Designing a minibinder against a bacterial DUF559 protein

The target is a bacterial protein containing a DUF559 domain, with this sequence: MQRKWIFARKLRNEATDAEQHLWRYLRREQLAGFKFRRQYPIAGYIVDFVCLSARLVLELDGGQHLDALSYDIKRTQALESEGYRVLRFWNDDVLLRREAVLEEVLRHLPRGDEGG

The site spans a short stretch of strand and the helices and loops around it, mixing nonpolar patches with charged side chains. The binder, a helical protein of 92 residues, meets it mainly through its first and third helices, and starts as: SMTEYERNALSIHLLNELYSLLVGIEKMSEAQLRRAIRIIKRVLEVAPSASAFDQLALYTGYLLKHKPSEEVKRLYEEAKRRYEEAKRREAQ

Structure prediction before any mutation:
């Protein structure tokens, strides 16, 4: 196998690993009791993760240089126009700094004792 | 002094605050782009990471696209170089 094919396969595997890695800590309502769903349709798009009750979307990204930047401004605007907050995490942050990623997610989830 | 965890949490939080600006990045003024670049440089002082260098390359690339200069070109190329180095280090 050519070295550039090995490198490309490693990048694809990291993206799959990051999604699976984060799901292991979101599933079964284990993040403060909130229900997350994977690969969920919203506003005509399929998002990586969503907590419907908190209107919070999580999107994972493999890292993009300017020329390869694949931002979909229309996608993000559509999600925001329906009341969703969108958080984006890089795959390497999910794999290497998971606890910090989860803390940022928690920061955007409603707190029970905040309501009294 | 902050722990590694606290530095990572702050970095990820600030990167997400900056991400919310990317929706309007095509409409950002030079001043707004330079402000975003200053914020990401502070993130890099706290917790250098491939993701932070990637975002620096995004902002400097947009700034270079709209206002070419040798200074901005150097910043953009440095961000790309540092991103590749960080990716290799983090993969080990």

All structures and outcomes here are computed rather than measured, so each verdict on binding is a prediction from a modeled interface. Every trial makes its swaps in the running best binder, initially the starting design.

What happens if the first helix takes Tyr5 to Gln, His13 to Phe and Asn16 to Glu? Predicted binding is greatly impaired. The original residues hydrogen-bond to the target's Glu103, Glu104 and Arg88 backbone, respectively. Disturbing those bonds could explain the result, but the variant cannot be placed reliably, so its contacts are unknown.

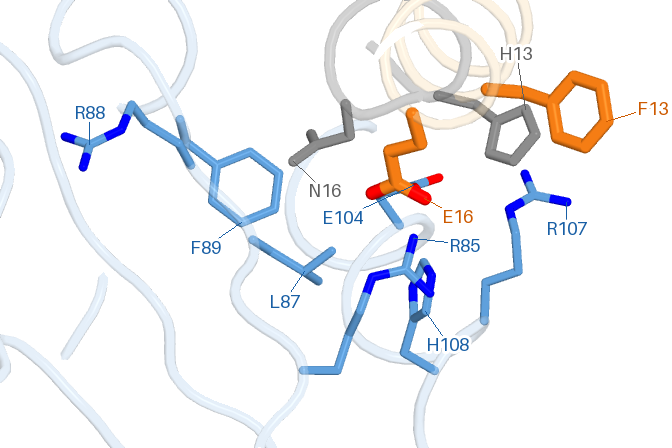
Asn16 to Glu and His13 to Phe, with old side chains gray, new ones orange, and target residues, including Arg88 and Glu104, blue. The close-ups each come from a single predicted structure, whose polar contacts are dashed; only those that persist from model to model count as bonds in the text.

How about Tyr62 to Val, Glu84 to Asp and Lys87 to Asn? Predicted binding stays about level. Val62 only grazes the target's Leu69, where tyrosine rested, and the other two positions contribute little contact. Elsewhere, new packing against the target's Trp90 may offset lost polar bonds. The starting design stays.

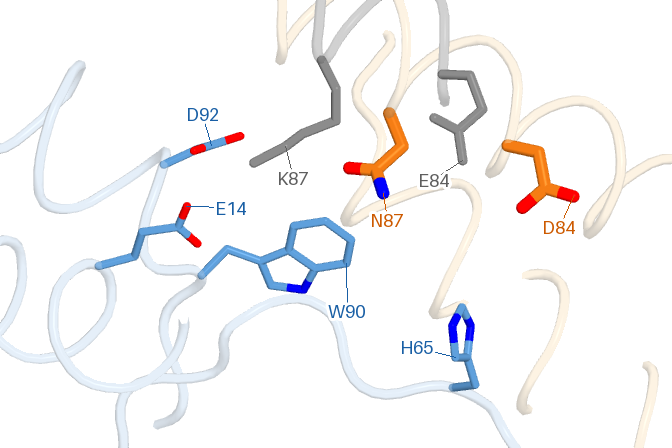
Lys87 to Asn and Glu84 to Asp, with target residues His65, Trp90 and Asp92.

What does removing a hydroxyl do, with Tyr5 to Phe? This swap is predicted to improve binding, and it joins the running best. The ring gives up its hydrogen bond to the target's Glu103 but now lies against Ala100 and Glu103 as well as Glu99. That helix face seems to suit a nonpolar ring, since even glutamates offer carbon stems to lean on.

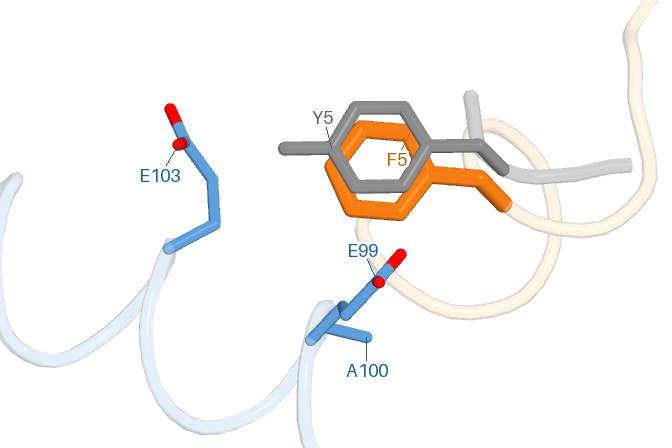
Tyr5 to Phe, with target residues Glu99, Ala100 and Glu103.

What follows from Leu22 to Asp, farther along the first helix? It is predicted to impair binding severely, and no dependable complex emerges. Leu22 only brushes the target's Leu69 and Ile73, so lost contact explains little. A charge beside those greasy residues may be costly, or aspartate may unsettle the binder's own helix.

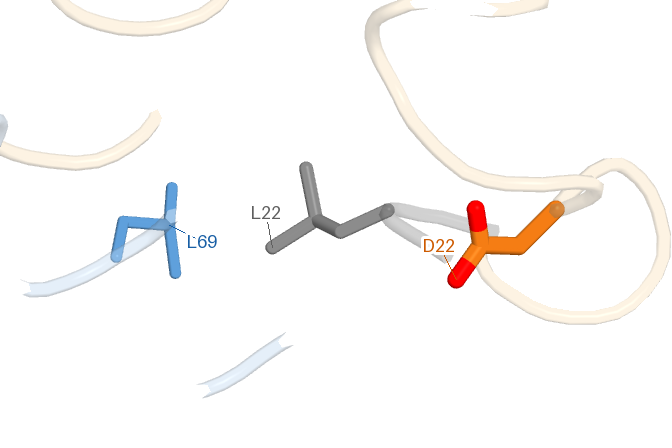
Leu22 to Asp, with the target's Leu69.

And Ile12 to His? Predicted binding is greatly impaired, with no trustworthy placement on the target. Ile12 nestles among the target's Phe89, Ala100 and Val101, flanked by Asp93 and Glu104. A polar ring probably fits poorly in this largely nonpolar patch.

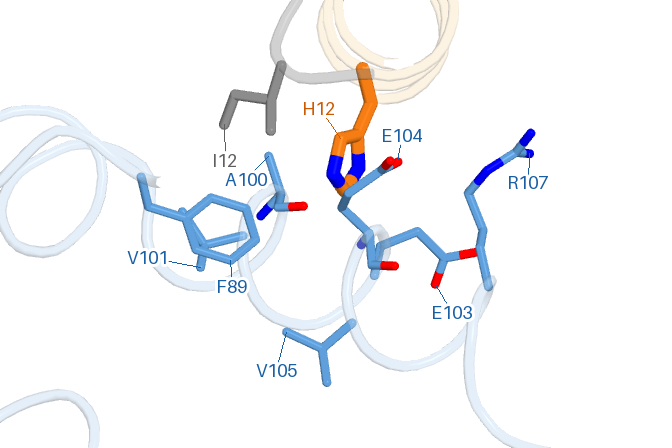
Ile12 to His, with target residues Phe89, Ala100, Val101 and Glu104.

Where do Tyr19 to His, Ser51 to Val and Tyr83 to Leu lead? Together they are predicted to impair binding. His19 still touches the target's Arg88 but lacks tyrosine's hydrogen bonds to it and to Thr76. Val51 cannot keep serine's bond to the target's Asp93, Leu83 lets go of the target's Gln64, and the binder shifts. The missing hydroxyls are plausible causes, though none is tested alone.

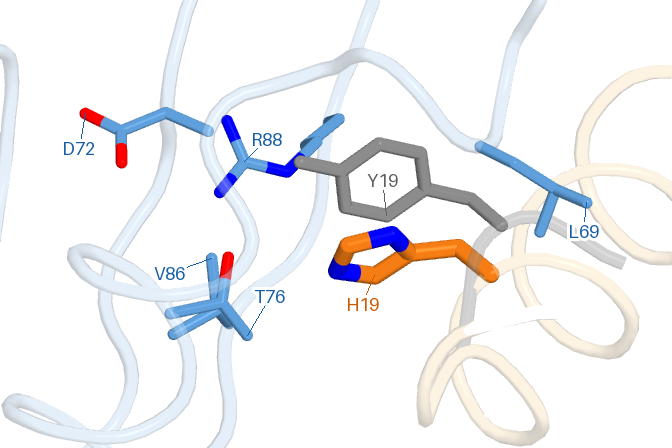
Tyr19 to His, with target residues Leu69, Asp72, Thr76 and Arg88.

What would you expect from Ile12 to Phe, Asp54 to Glu and Ala91 to Glu? This trial is predicted to impair binding. Phe12 keeps isoleucine's partners and adds the target's Arg97, yet the binder moves and its His13 loses a hydrogen bond to the target's Glu104. Glu54 drops aspartate's bond to the target's Trp90, while position 91 makes no lasting contact. Perhaps the bulkier ring displaces the helix.

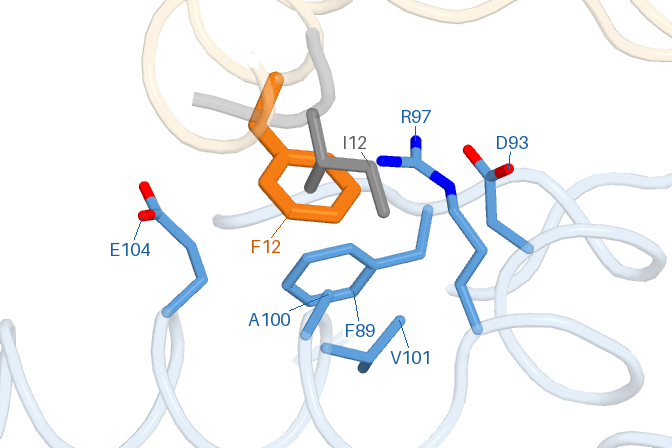
Ile12 to Phe, with target residues Phe89, Arg97, Val101 and Glu104.

How do Phe5 to Lys, Asn16 to Asp and Gln55 to Val fare? They are predicted to impair binding sharply, leaving the binder's position uncertain. Phe5 had covered the target's Ala100, Gln55 had leaned on its Trp90, and Asn16 had bonded to its Arg88 backbone. Aspartate lacks asparagine's hydrogen-bond donor, which is one possible cause among several.

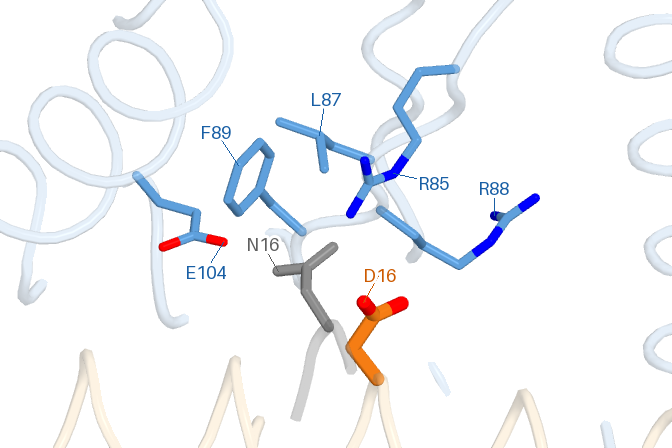
Asn16 to Asp, with target residues Leu87, Arg88 and Glu104.

What about Asn8 to Ala, Ala9 to Arg and Ala91 to Glu? Predicted binding is badly impaired, and the model finds no convincing arrangement. Asn8 had rested on the target's Arg97, and Ala9 sat just at the target's Ala100, where arginine may lack room.

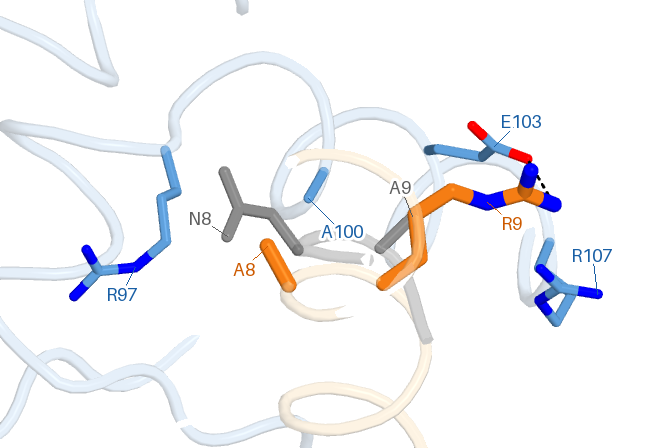
Ala9 to Arg and Asn8 to Ala, with target residues Arg97, Ala100 and Arg107.

What comes of Ile12 to Leu, Gln32 to Gly and Asp54 to Glu? The combination is predicted to improve binding greatly, and all three swaps enter the running best. Leu12 keeps the target's Asp93, Ala100 and Val101 while releasing Phe89 and Glu104. Position 32, in the second helix, makes no lasting target contact, and Glu54 merely skims the target's Trp90.

Elsewhere, the binder's Ala9 gains contact with the target's Glu103, and the binder's Tyr19 trades its bond to the target's Arg88 for one to the Asp72 backbone, plus packing on Leu69. A subtly better fit may be responsible, but no single swap can claim the credit.

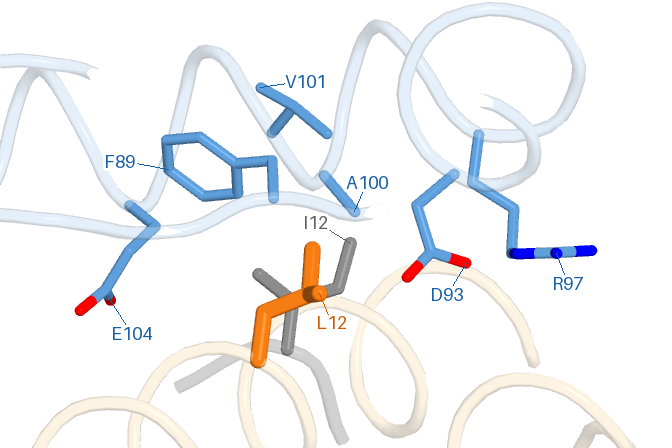
Ile12 to Leu, with target residues Phe89, Asp93, Ala100 and Val101.

Now what if we take Ser20 to Arg, Gln55 to Trp and Leu58 to Ile? Predicted binding is strongly impaired. In the third helix, Trp55 meets the target's His65, abandoning glutamine's contact with Trp90 and hydrogen bond to Asp93. Ile58 retains the target's Leu66 and Leu69 but loses Gln64 and Trp90. Arg20 brings a positive charge near the target's Arg85. Either lost contact or repulsion could contribute.

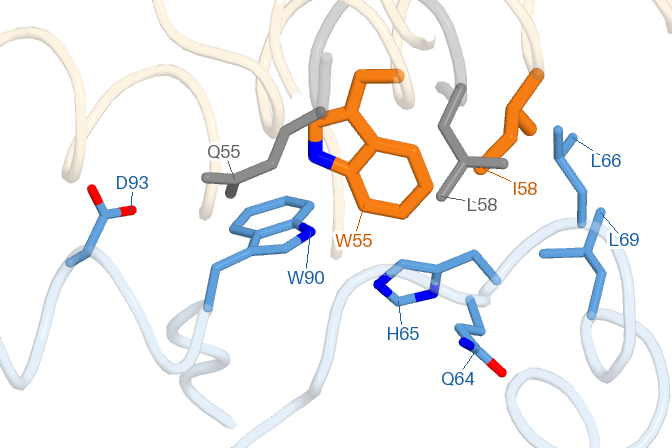
Leu58 to Ile and Gln55 to Trp, with target residues His65, Leu66, Trp90 and Asp93.

What happens with Leu12 to Ile, Thr60 to Val and Tyr83 to Leu? Predicted binding hardly changes, and the running best stands. Ile12 regains the target's Phe89 and Glu104, while positions 60 and 83 have no lasting target contact before or after. Both aliphatic residues thus seem acceptable at 12, which cautions against crediting leucine alone for the earlier gain.

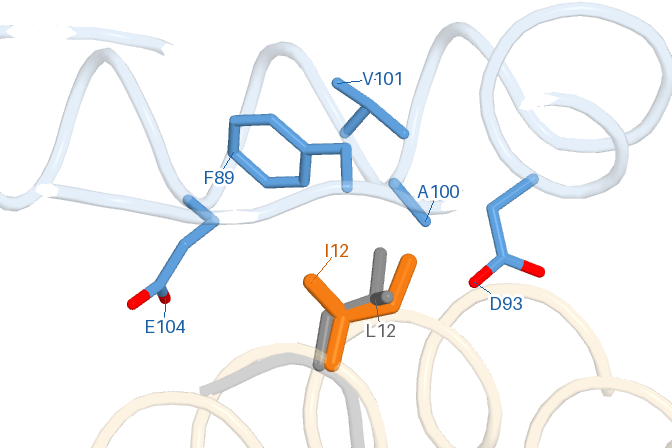
Leu12 to Ile, with target residues Phe89, Val101 and Glu104.

And Arg82 to Lys, in the fourth helix? It leaves predicted binding much the same and is not kept. The charge is conserved, and neither side chain steadily engages the target.

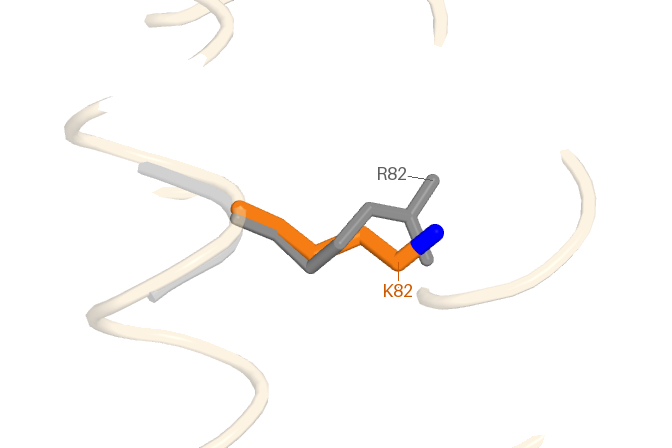
Arg82 to Lys, with no target residue near enough to be drawn.

How does the design respond to Phe5 to Lys, Asn16 to Trp and Glu17 to Trp? These swaps are predicted to impair binding heavily, with no reliable structure for the complex. They remove the ring at 5, the amide that bonds to the target's Arg88 backbone, and the acid that forms a salt bridge with its Arg85. Adjacent tryptophans may also crowd that strand.

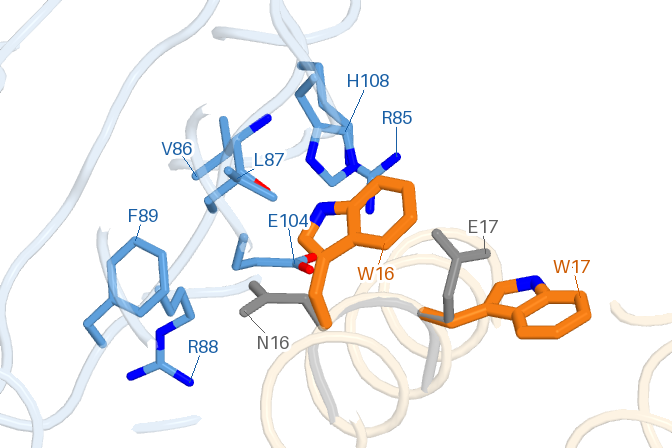
Asn16 to Trp and Glu17 to Trp, with target residues Arg85, Leu87 and Arg88.

What does Tyr59 to Phe do in the third helix? Predicted binding holds steady, and tyrosine stays. The ring still rests on the target's Leu69, so the lost hydrogen bond to its Arg88 appears dispensable.

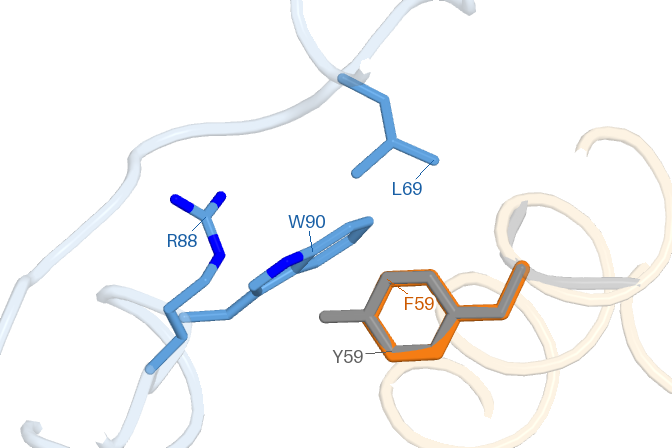
Tyr59 to Phe, with target residues Leu69, Arg88 and Trp90.

What about Ser20 to Lys? Predicted binding is essentially unchanged, so the swap is left behind. Serine scarcely reaches the target's Glu80 and Arg85, whereas lysine lies against Arg85 despite their like charges. This suggests that positive charge at 20 does not by itself explain the earlier setback involving Arg20, Trp55 and Ile58.

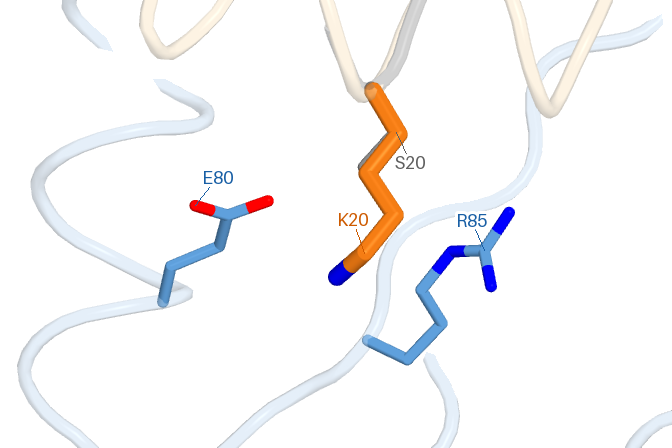
Ser20 to Lys, with target residues Glu80 and Arg85.

Where do Ala9 to Arg, Leu12 to Phe and Gln55 to Arg take us? They are predicted to impair binding greatly. Arg9 leaves the target's Ala100 and Glu103 for the like-charged Arg107. Phe12 touches more of the target, including Phe89 and Arg97, and Arg55 forms a salt bridge with the target's Asp61, but both lose its Asp93. The binder shifts, drawing Phe5 off the target's Glu99 and Ala100. The new contacts apparently cannot make up for the disturbed fit.

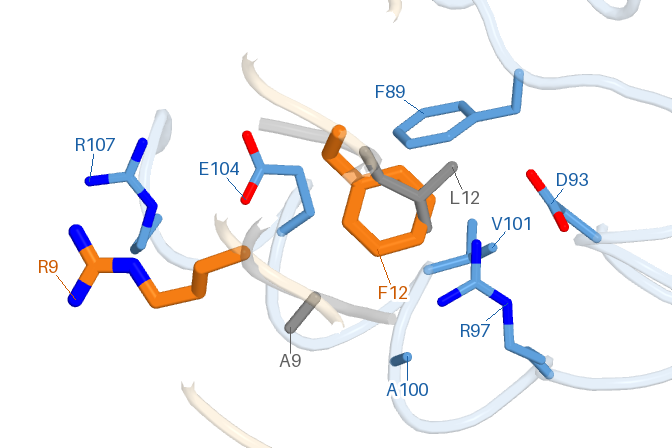
Leu12 to Phe and Ala9 to Arg, with target residues Phe89, Arg97, Ala100 and Arg107.

The best design overall carries Tyr5 to Phe, Ile12 to Leu, Gln32 to Gly and Asp54 to Glu. It is predicted to bind far better than the start, through a confidently modeled interface, and reads: SMTEFERNALSLHLLNELYSLLVGIEKMSEAGLRRAIRIIKRVLEVAPSASAFEQLALYTGYLLKHKPSEEVKRLYEEAKRRYEEAKRREAQ

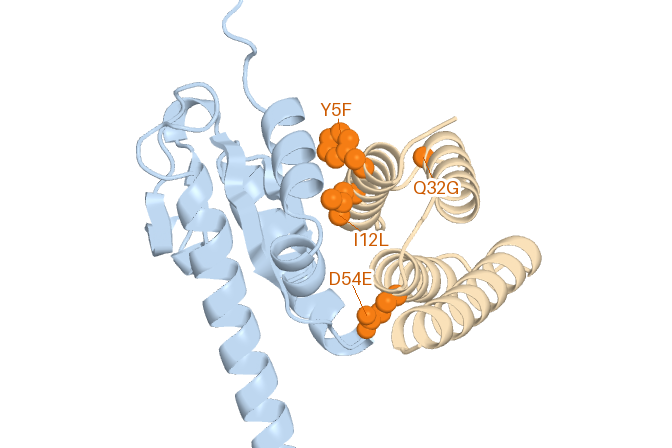
The final complex, with the target pale blue, the binder pale orange, and side chains that differ from the start as orange spheres.

So what does this target want? Along the binder's first helix, the predictions favor phenylalanine at 5 and leucine or isoleucine at 12, covering the target helix around Ala100, with leucine retained at 22. Combined swaps suggest, less directly, keeping a small residue at 9 and the polar partners: His13 for the target's Glu104 and Arg107, Asn16 for its Arg88 backbone, Glu17 for its Arg85, and Tyr19 for its Asp72 and Thr76.

On the third helix, they favor Ser51 and Gln55 bonding to the target's Asp93, and Leu58 spanning its Leu66, Leu69 and Trp90, though these too are tested only in combination. Binder positions 20, 59, 62 and 82 tolerate some change. The predictions argue against histidine at 12 and aspartate at 22 and, more tentatively, against lysine at 5, arginine at 9, phenylalanine at 12, and acidic or bulky residues at 16.